Mutants of a minibinder against a Pseudomonas tail assembly chaperone

The target is a tail assembly chaperone from Pseudomonas.

Target sequence: MNTDRIRIGDLSDPAPKTSVDFLQAAIDVQAERGKQYDAPGGERSMGRTVKAFNAITGHKLTEAEGWLLLQVLKDVRQWQNPDKFHEDSALDGVAYSSLKAEALAAGGAP

Starting binder: SNNMKKIDKKKALEGLEELLRAAGEFPDDEVGGEMQKMLAINLKSVAIHFFERGVMSEKDLKIQLKKLRGKVSKKRLIAVIKKMIEIVEAN

Computed backbone of the complex, before any changes:
Amino acid sequence: MNTDRIRIGDLSDPAPKTSVDFLQAAIDVQAERGKQYDAPGGERSMGRTVKAFNAITGHKLTEAEGWLLLQVLKDVRQWQNPDKFHEDSALDGVAYSSLKAEALAAGGAP
Amino acid sequence: SNNMKKIDKKKALEGLEELLRAAGEFPDDEVGGEMQKMLAINLKSVAIHFFERGVMSEKDLKIQLKKLRGKVSKKRLIAVIKKMIEIVEAN
Repeated sequence: MNTDRIRIGDLSDPAPKTSVDFLQAAIDVQAERGKQYDAPGGERSMGRTVKAFNAITGHKLTEAEGWLLLQVLKDVRQWQNPDKFHEDSALDGVAYSSLKAEALAAGGAP
Repeated sequence: SNNMKKIDKKKALEGLEELLRAAGEFPDDEVGGEMQKMLAINLKSVAIHFFERGVMSEKDLKIQLKKLRGKVSKKRLIAVIKKMIEIVEAN
């Protein structure tokens, strides 16, 4: 008799996302958005945005500081309504942290 | 002093024109994209800056900030940028 191909207990519960799940979701989101916005001004338009902001205001914001600001705004949104988990904000925060790290590394930051 | 004085008009117009070009590159039917969100945040900060420098009235600030709430369409982003250009040119 061949082995049983039907398994009792294949039903899965929806478990809360782990830290690794959030990292994978951020990868998926960045890949999809980069593909969608690979036309001029795509995923790398933080630099354009910061450069324009500095021209308008006279400030000297760096690209990494632009990502940091967005990361902080997502944290603020979660804490403003702490009785509900704001998954989109949490995911965005993970993605922004990775983009911040990339900007720091590219600038030769120690 | 320049600490509380108005803005560098030429540089502000150059920056706003670049933002206008960036907004024009968005797909026409996209709403709430990540780059649209980033531009909206930038424009909120710029509006506050113009208000602090006396370039934008409190009334205009409130109007522009309201237009930038929530998911913002390409059309609304362009409208806000064009209004800011008008305000800067009038100063």

None of these binders has been made or assayed, so every structure and outcome here is a prediction.

The first mutant changes the binder's A to V at position 22, in helix 1, and K to R at position 37, in helix 2. A22 only grazes target R48, and K37 has no stable partner. Predicted binding is greatly enhanced, and this mutant becomes the incumbent, the base for further mutations. V22 rests against target R48 and R37 against target L73. Added packing probably helps, though neither mutation can be credited alone.

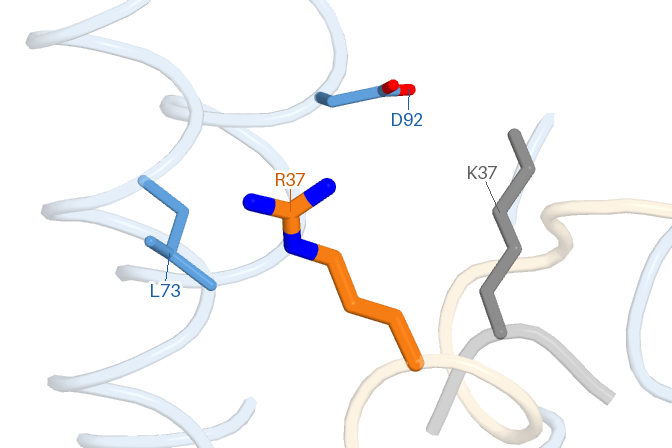
K to R at position 37 beside target L73 and D92, with the old side chain gray, the new one orange and target residues blue. Here and below, any dashes link polar atoms that lie close in one sampled model; the discussion ignores those that don't recur across predictions.

Next is E to A at position 30, a binder loop residue that hydrogen-bonds to target Y37. According to the prediction, the binder is no better or worse at holding the target, so the incumbent stays. A30 makes no lasting contact, which suggests that the hydrogen bond is worth little.

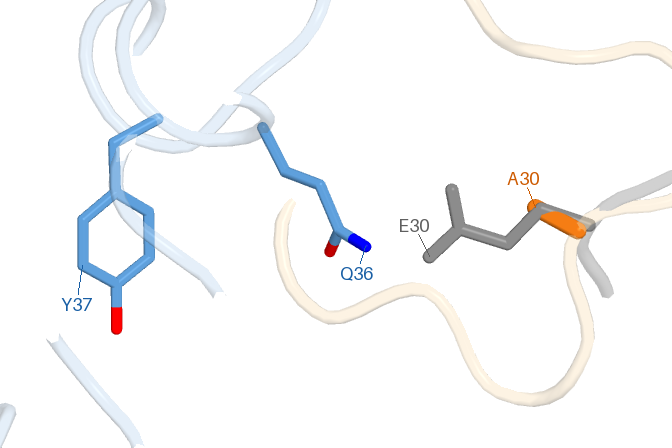
E to A at position 30, with target Q36 and Y37.

A double mutant takes E to R at position 25 and F to Y at position 50. Binder E25, in helix 1, forms a salt bridge with target R48, while F50, in helix 2, lies against target I56. With both mutations, engagement will likely be severely impaired. No reliable bound arrangement emerges. Repulsion from target R48 or a hydroxyl at a nonpolar contact could be responsible.

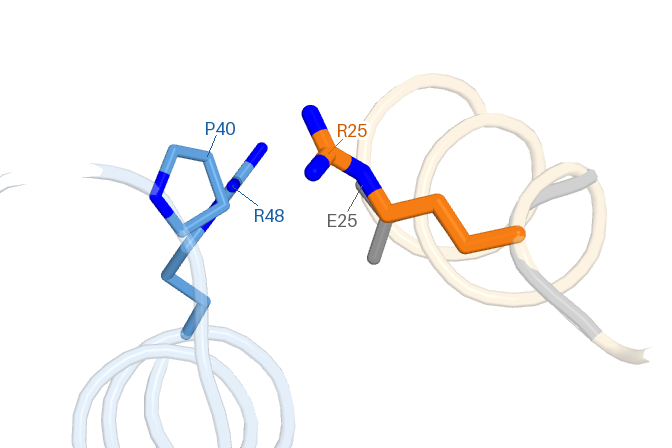
E to R at position 25, with target P40 and R48 and the old binder overlaid on the new pose.

Another mutant combines G to F at position 15, P to H at position 27 and F to Y at position 50. Binder G15, in helix 1, brushes target A52 and I56, loop residue P27 meets target Q36, and F50 meets target I56. Predicted affinity falls far below the incumbent's. The binder cannot be placed with confidence. A ring may not fit where glycine was, but the tyrosine shared with the previous mutant is also suspect.

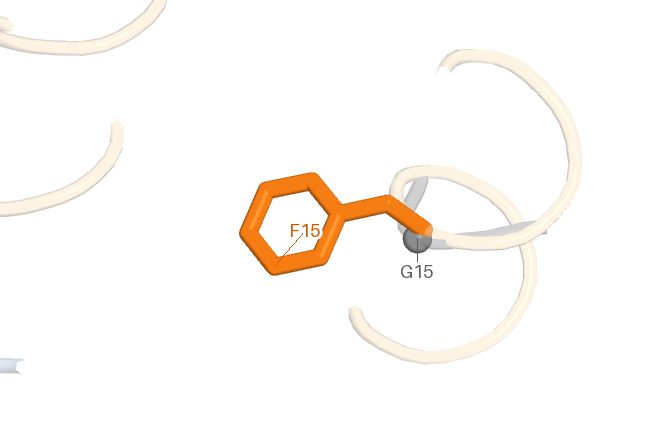
G to F at position 15, with the old binder overlaid on the new pose and no target residue near enough to draw.

The next pair is E to N at position 18 and F to Y at position 26. Binder E18, in helix 1, makes a salt bridge with target R48 and touches target A52; F26, in the loop, has no regular contact. Modelled binding is badly impaired. N18 loses the bridge and hardly reaches target A52, while Y26 finds target Y37. The missing charge pair is the likelier cause.

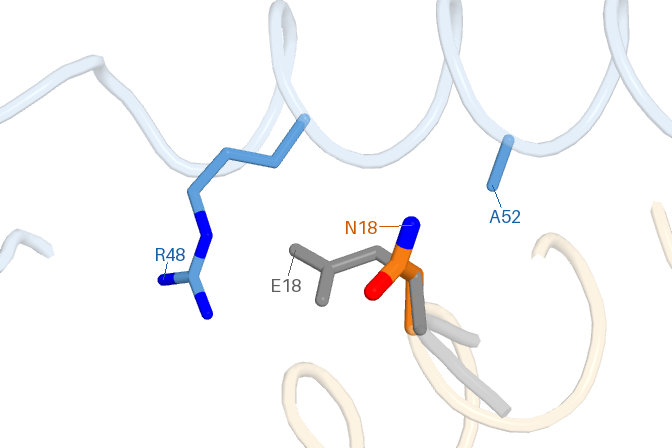
E to N at position 18, with target R48 and A52.

Three helix 1 mutations follow: K to A at position 11, L to V at position 16 and E to D at position 18. Binder K11 skims target A55 and I56, L16 leans on target I56, and E18 pairs with target R48. Predicted binding is sharply diminished. A11 and V16 keep similar contacts, but D18 loses the bridge. Aspartate may be too short despite its charge, although the other mutations could contribute.

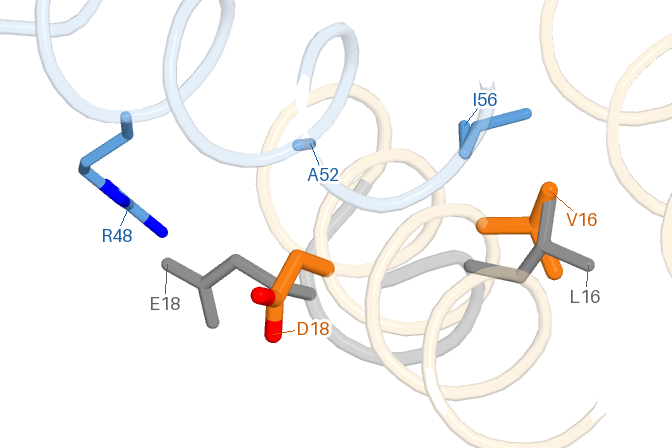
E to D at position 18 and L to V at position 16, with target R48, A52 and I56.

A single mutation, E to R at position 18, replaces the same partner of target R48. The prediction makes this binder much worse at holding the target. It has no dependable docked position, plausibly because attraction to target R48 turns into repulsion. Together with the asparagine and aspartate mutants, this suggests that both negative charge and reach matter.

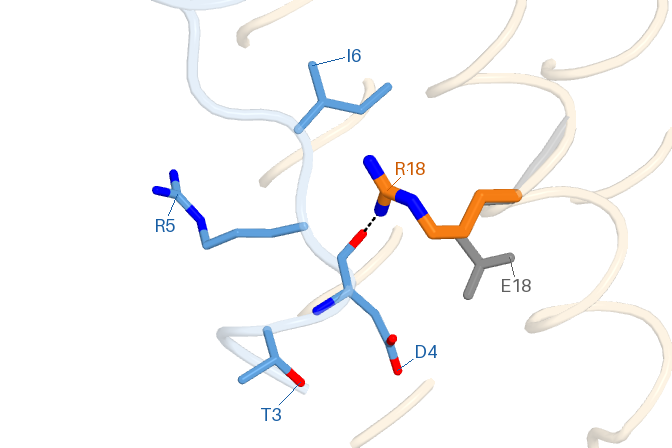
E to R at position 18, with target T3, D4, R5 and I6 and the old binder overlaid on the new pose.

Next come L to I at position 16, E to S at position 25 and F to V at position 26. Binder L16 touches target I56, E25 bridges to target R48, and F26 lacks a steady partner. If the binder takes these on, engagement is expected to be heavily impaired. I16 keeps its contact, S25 merely grazes target Q36 and Y37, and V26 stays unengaged. Helix 2 also sheds some packing against target M46, G66 and L69, so the lost bridge is only one candidate cause.

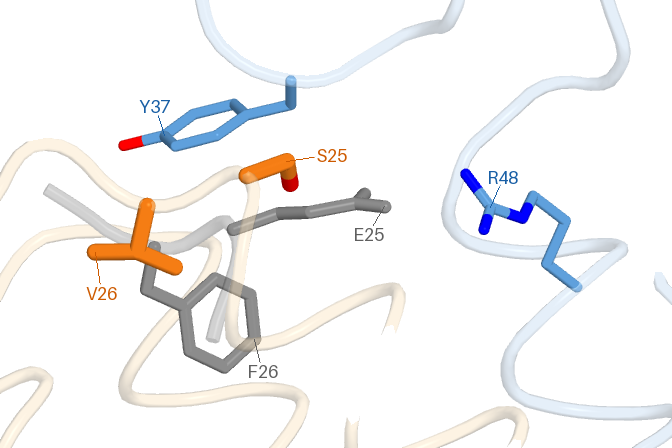
E to S at position 25 and F to V at position 26, with target Y37 and R48.

Another mutant carries R to K at position 37, S to A at position 45 and A to E at position 90. In binder helix 2, R37 touches target L73 and S45 touches target F53; A90, in helix 4, has no stable contact. Predicted affinity is about unchanged, and the incumbent stays. K37 sits near the like charges of target K74 and R77, A45 still meets target F53, and E90 finds no partner. These sites appear tolerant, unless opposing effects cancel.

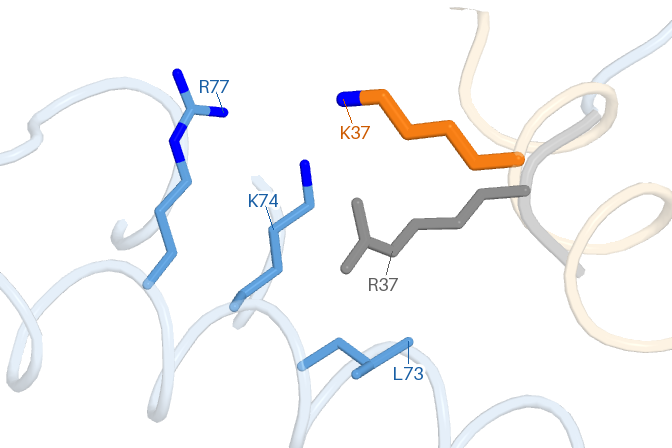
R to K at position 37, with target L73, K74 and R77.

E to D at position 34 shortens an acid in binder helix 2 that rests on target Y96. Computed binding is improved, and this mutant becomes the incumbent. D34 keeps that packing, hydrogen-bonds to target Y96 and forms salt bridges with target R33 and K74. The shorter chain seems to position its carboxylate well enough to outweigh the nearby negative charge of target D92.

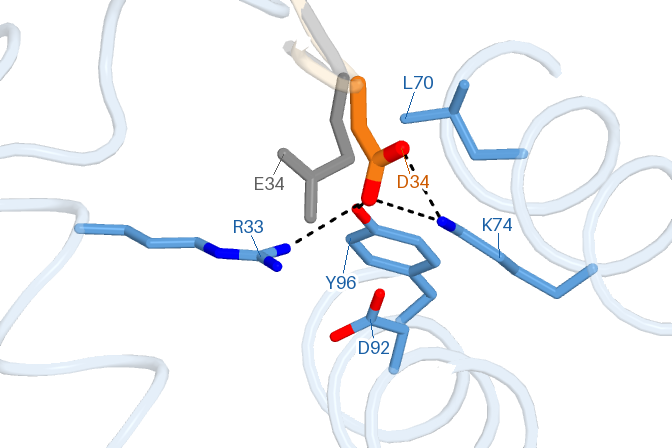
E to D at position 34, with target R33, L70, K74, D92 and Y96.

The next mutant has D to R at position 34 and V to Y at position 46. Binder D34 holds the polar contacts just described, and V46, further along helix 2, sits against target F53 and I56. Predicted binding is greatly diminished. No trustworthy complex results. Arginine may repel target R33 and K74, and tyrosine may crowd a site that fits valine.

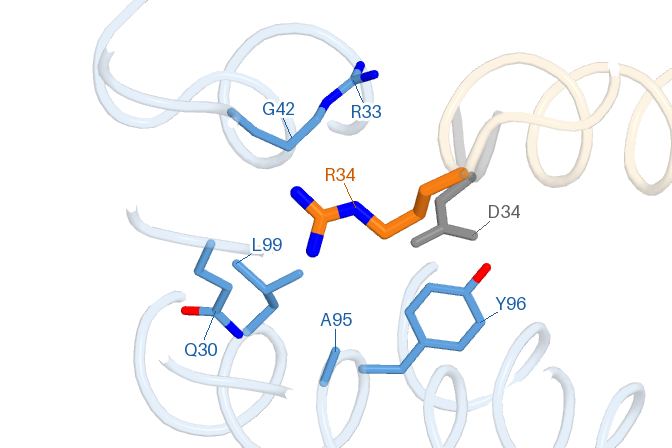
D to R at position 34, with target Q30, R33, Y96 and L99 and the old binder overlaid on the new pose.

K to R at position 11 alters a binder residue that lightly touches target A55 and I56. By prediction, the binder holds the target about as well as before, and the incumbent stands. R11 settles against target A55, a peripheral contact that apparently adds little.

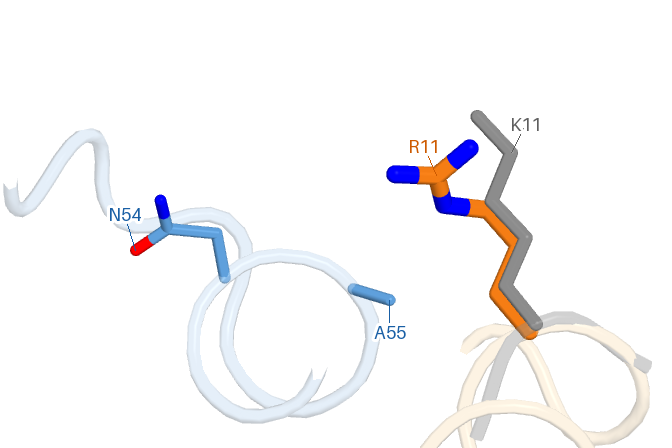
K to R at position 11, with target N54 and A55.

F to L at position 26 changes a binder loop residue with no consistent target contact. Engagement will likely be preserved, and the incumbent is kept. L26 also has no partner, so the ring seems dispensable, as does the contact that binder M38 loses with target G66.

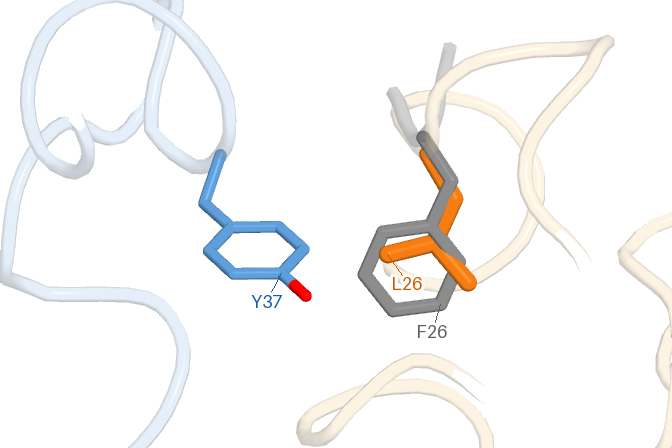
F to L at position 26, with target Y37.

A triple mutant takes V to Q at position 22, M to L at position 38 and N to M at position 42. Binder V22 touches target R48. In helix 2, M38 contacts target M46, G66, L69 and L70, and N42 contacts target F53. Predicted affinity improves, and all three pass into the new incumbent. Q22 hydrogen-bonds to target T49, L38 retains target M46 and L69, and M42 spreads across target T49, V50 and F53. Better coverage of this largely nonpolar patch may explain the gain, but no mutation is isolated. Binder E25 loses its bridge to target R48, which therefore looks nonessential.

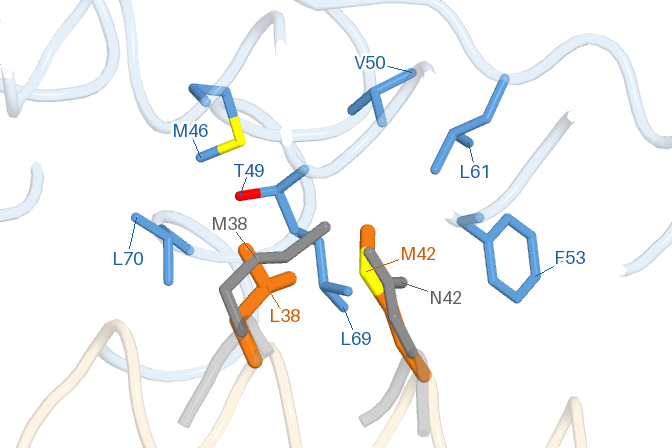
M to L at position 38 and N to M at position 42, with target M46, T49, V50, F53, L61, L69 and L70.

A to G at position 12 removes a methyl from binder helix 1 that scarcely reaches target A55 and I56. Modelled binding is preserved, leaving the incumbent in place. G12 is just as marginal, so the methyl probably contributes little.

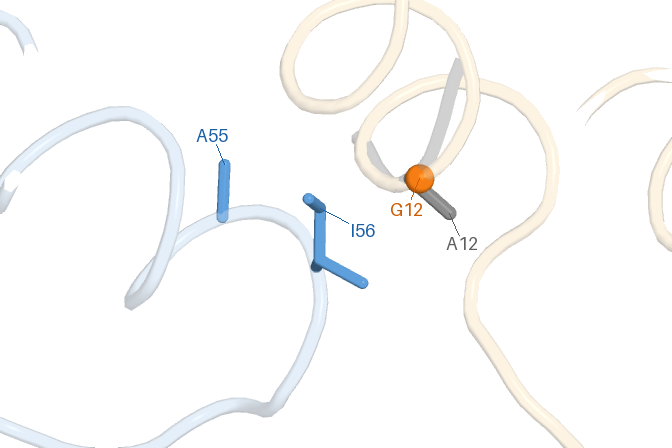
A to G at position 12, with target A55 and I56.

L to F at position 19 enlarges a binder helix 1 residue lying against target T49, A52 and I56. Predicted binding stays about level, and the mutation is not carried forward. F19 trades target T49 for F53, while binder M42 loses target V50. The ring seems to redistribute the packing without adding to it.

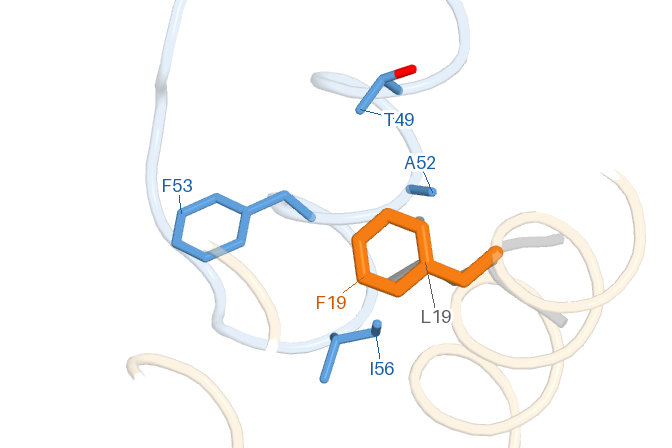
L to F at position 19, with target T49, A52, F53 and I56.

The best design overall differs from the start at binder Q22, D34, R37, L38 and M42. It is predicted to bind far better, with a confidently modelled interface.

Final binder: SNNMKKIDKKKALEGLEELLRQAGEFPDDEVGGDMQRLLAIMLKSVAIHFFERGVMSEKDLKIQLKKLRGKVSKKRLIAVIKKMIEIVEAN

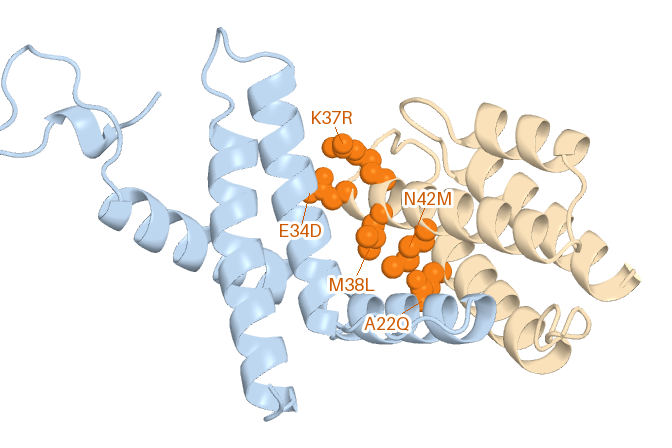
The whole final complex, with the target pale blue, the binder pale orange and side chains that differ from the start as orange spheres.

For this target, the predictions favor two helices with a nonpolar core flanked by well-placed acids. Binder L16, L19, M42, V46 and F50 cover the target helix from T49 to I56, while binder L38 and I41 meet target M46, L69 and L73. Q22, which hydrogen-bonds to target T49, is favored as a group with L38 and M42. The preferred acid depends on the site: glutamate at binder position 18 to reach target R48, and aspartate at position 34 for target K74 and Y96.

Binder positions 11, 12, 19, 26 and 30 each tolerate the single substitution tried there. The predictions argue against reversing the charge at position 18. With less certainty, because these mutations come in combinations, they also disfavor shorter side chains at 18, arginine at 25 or 34, serine at 25, bulky rings at 15 or 46, and tyrosine at 50.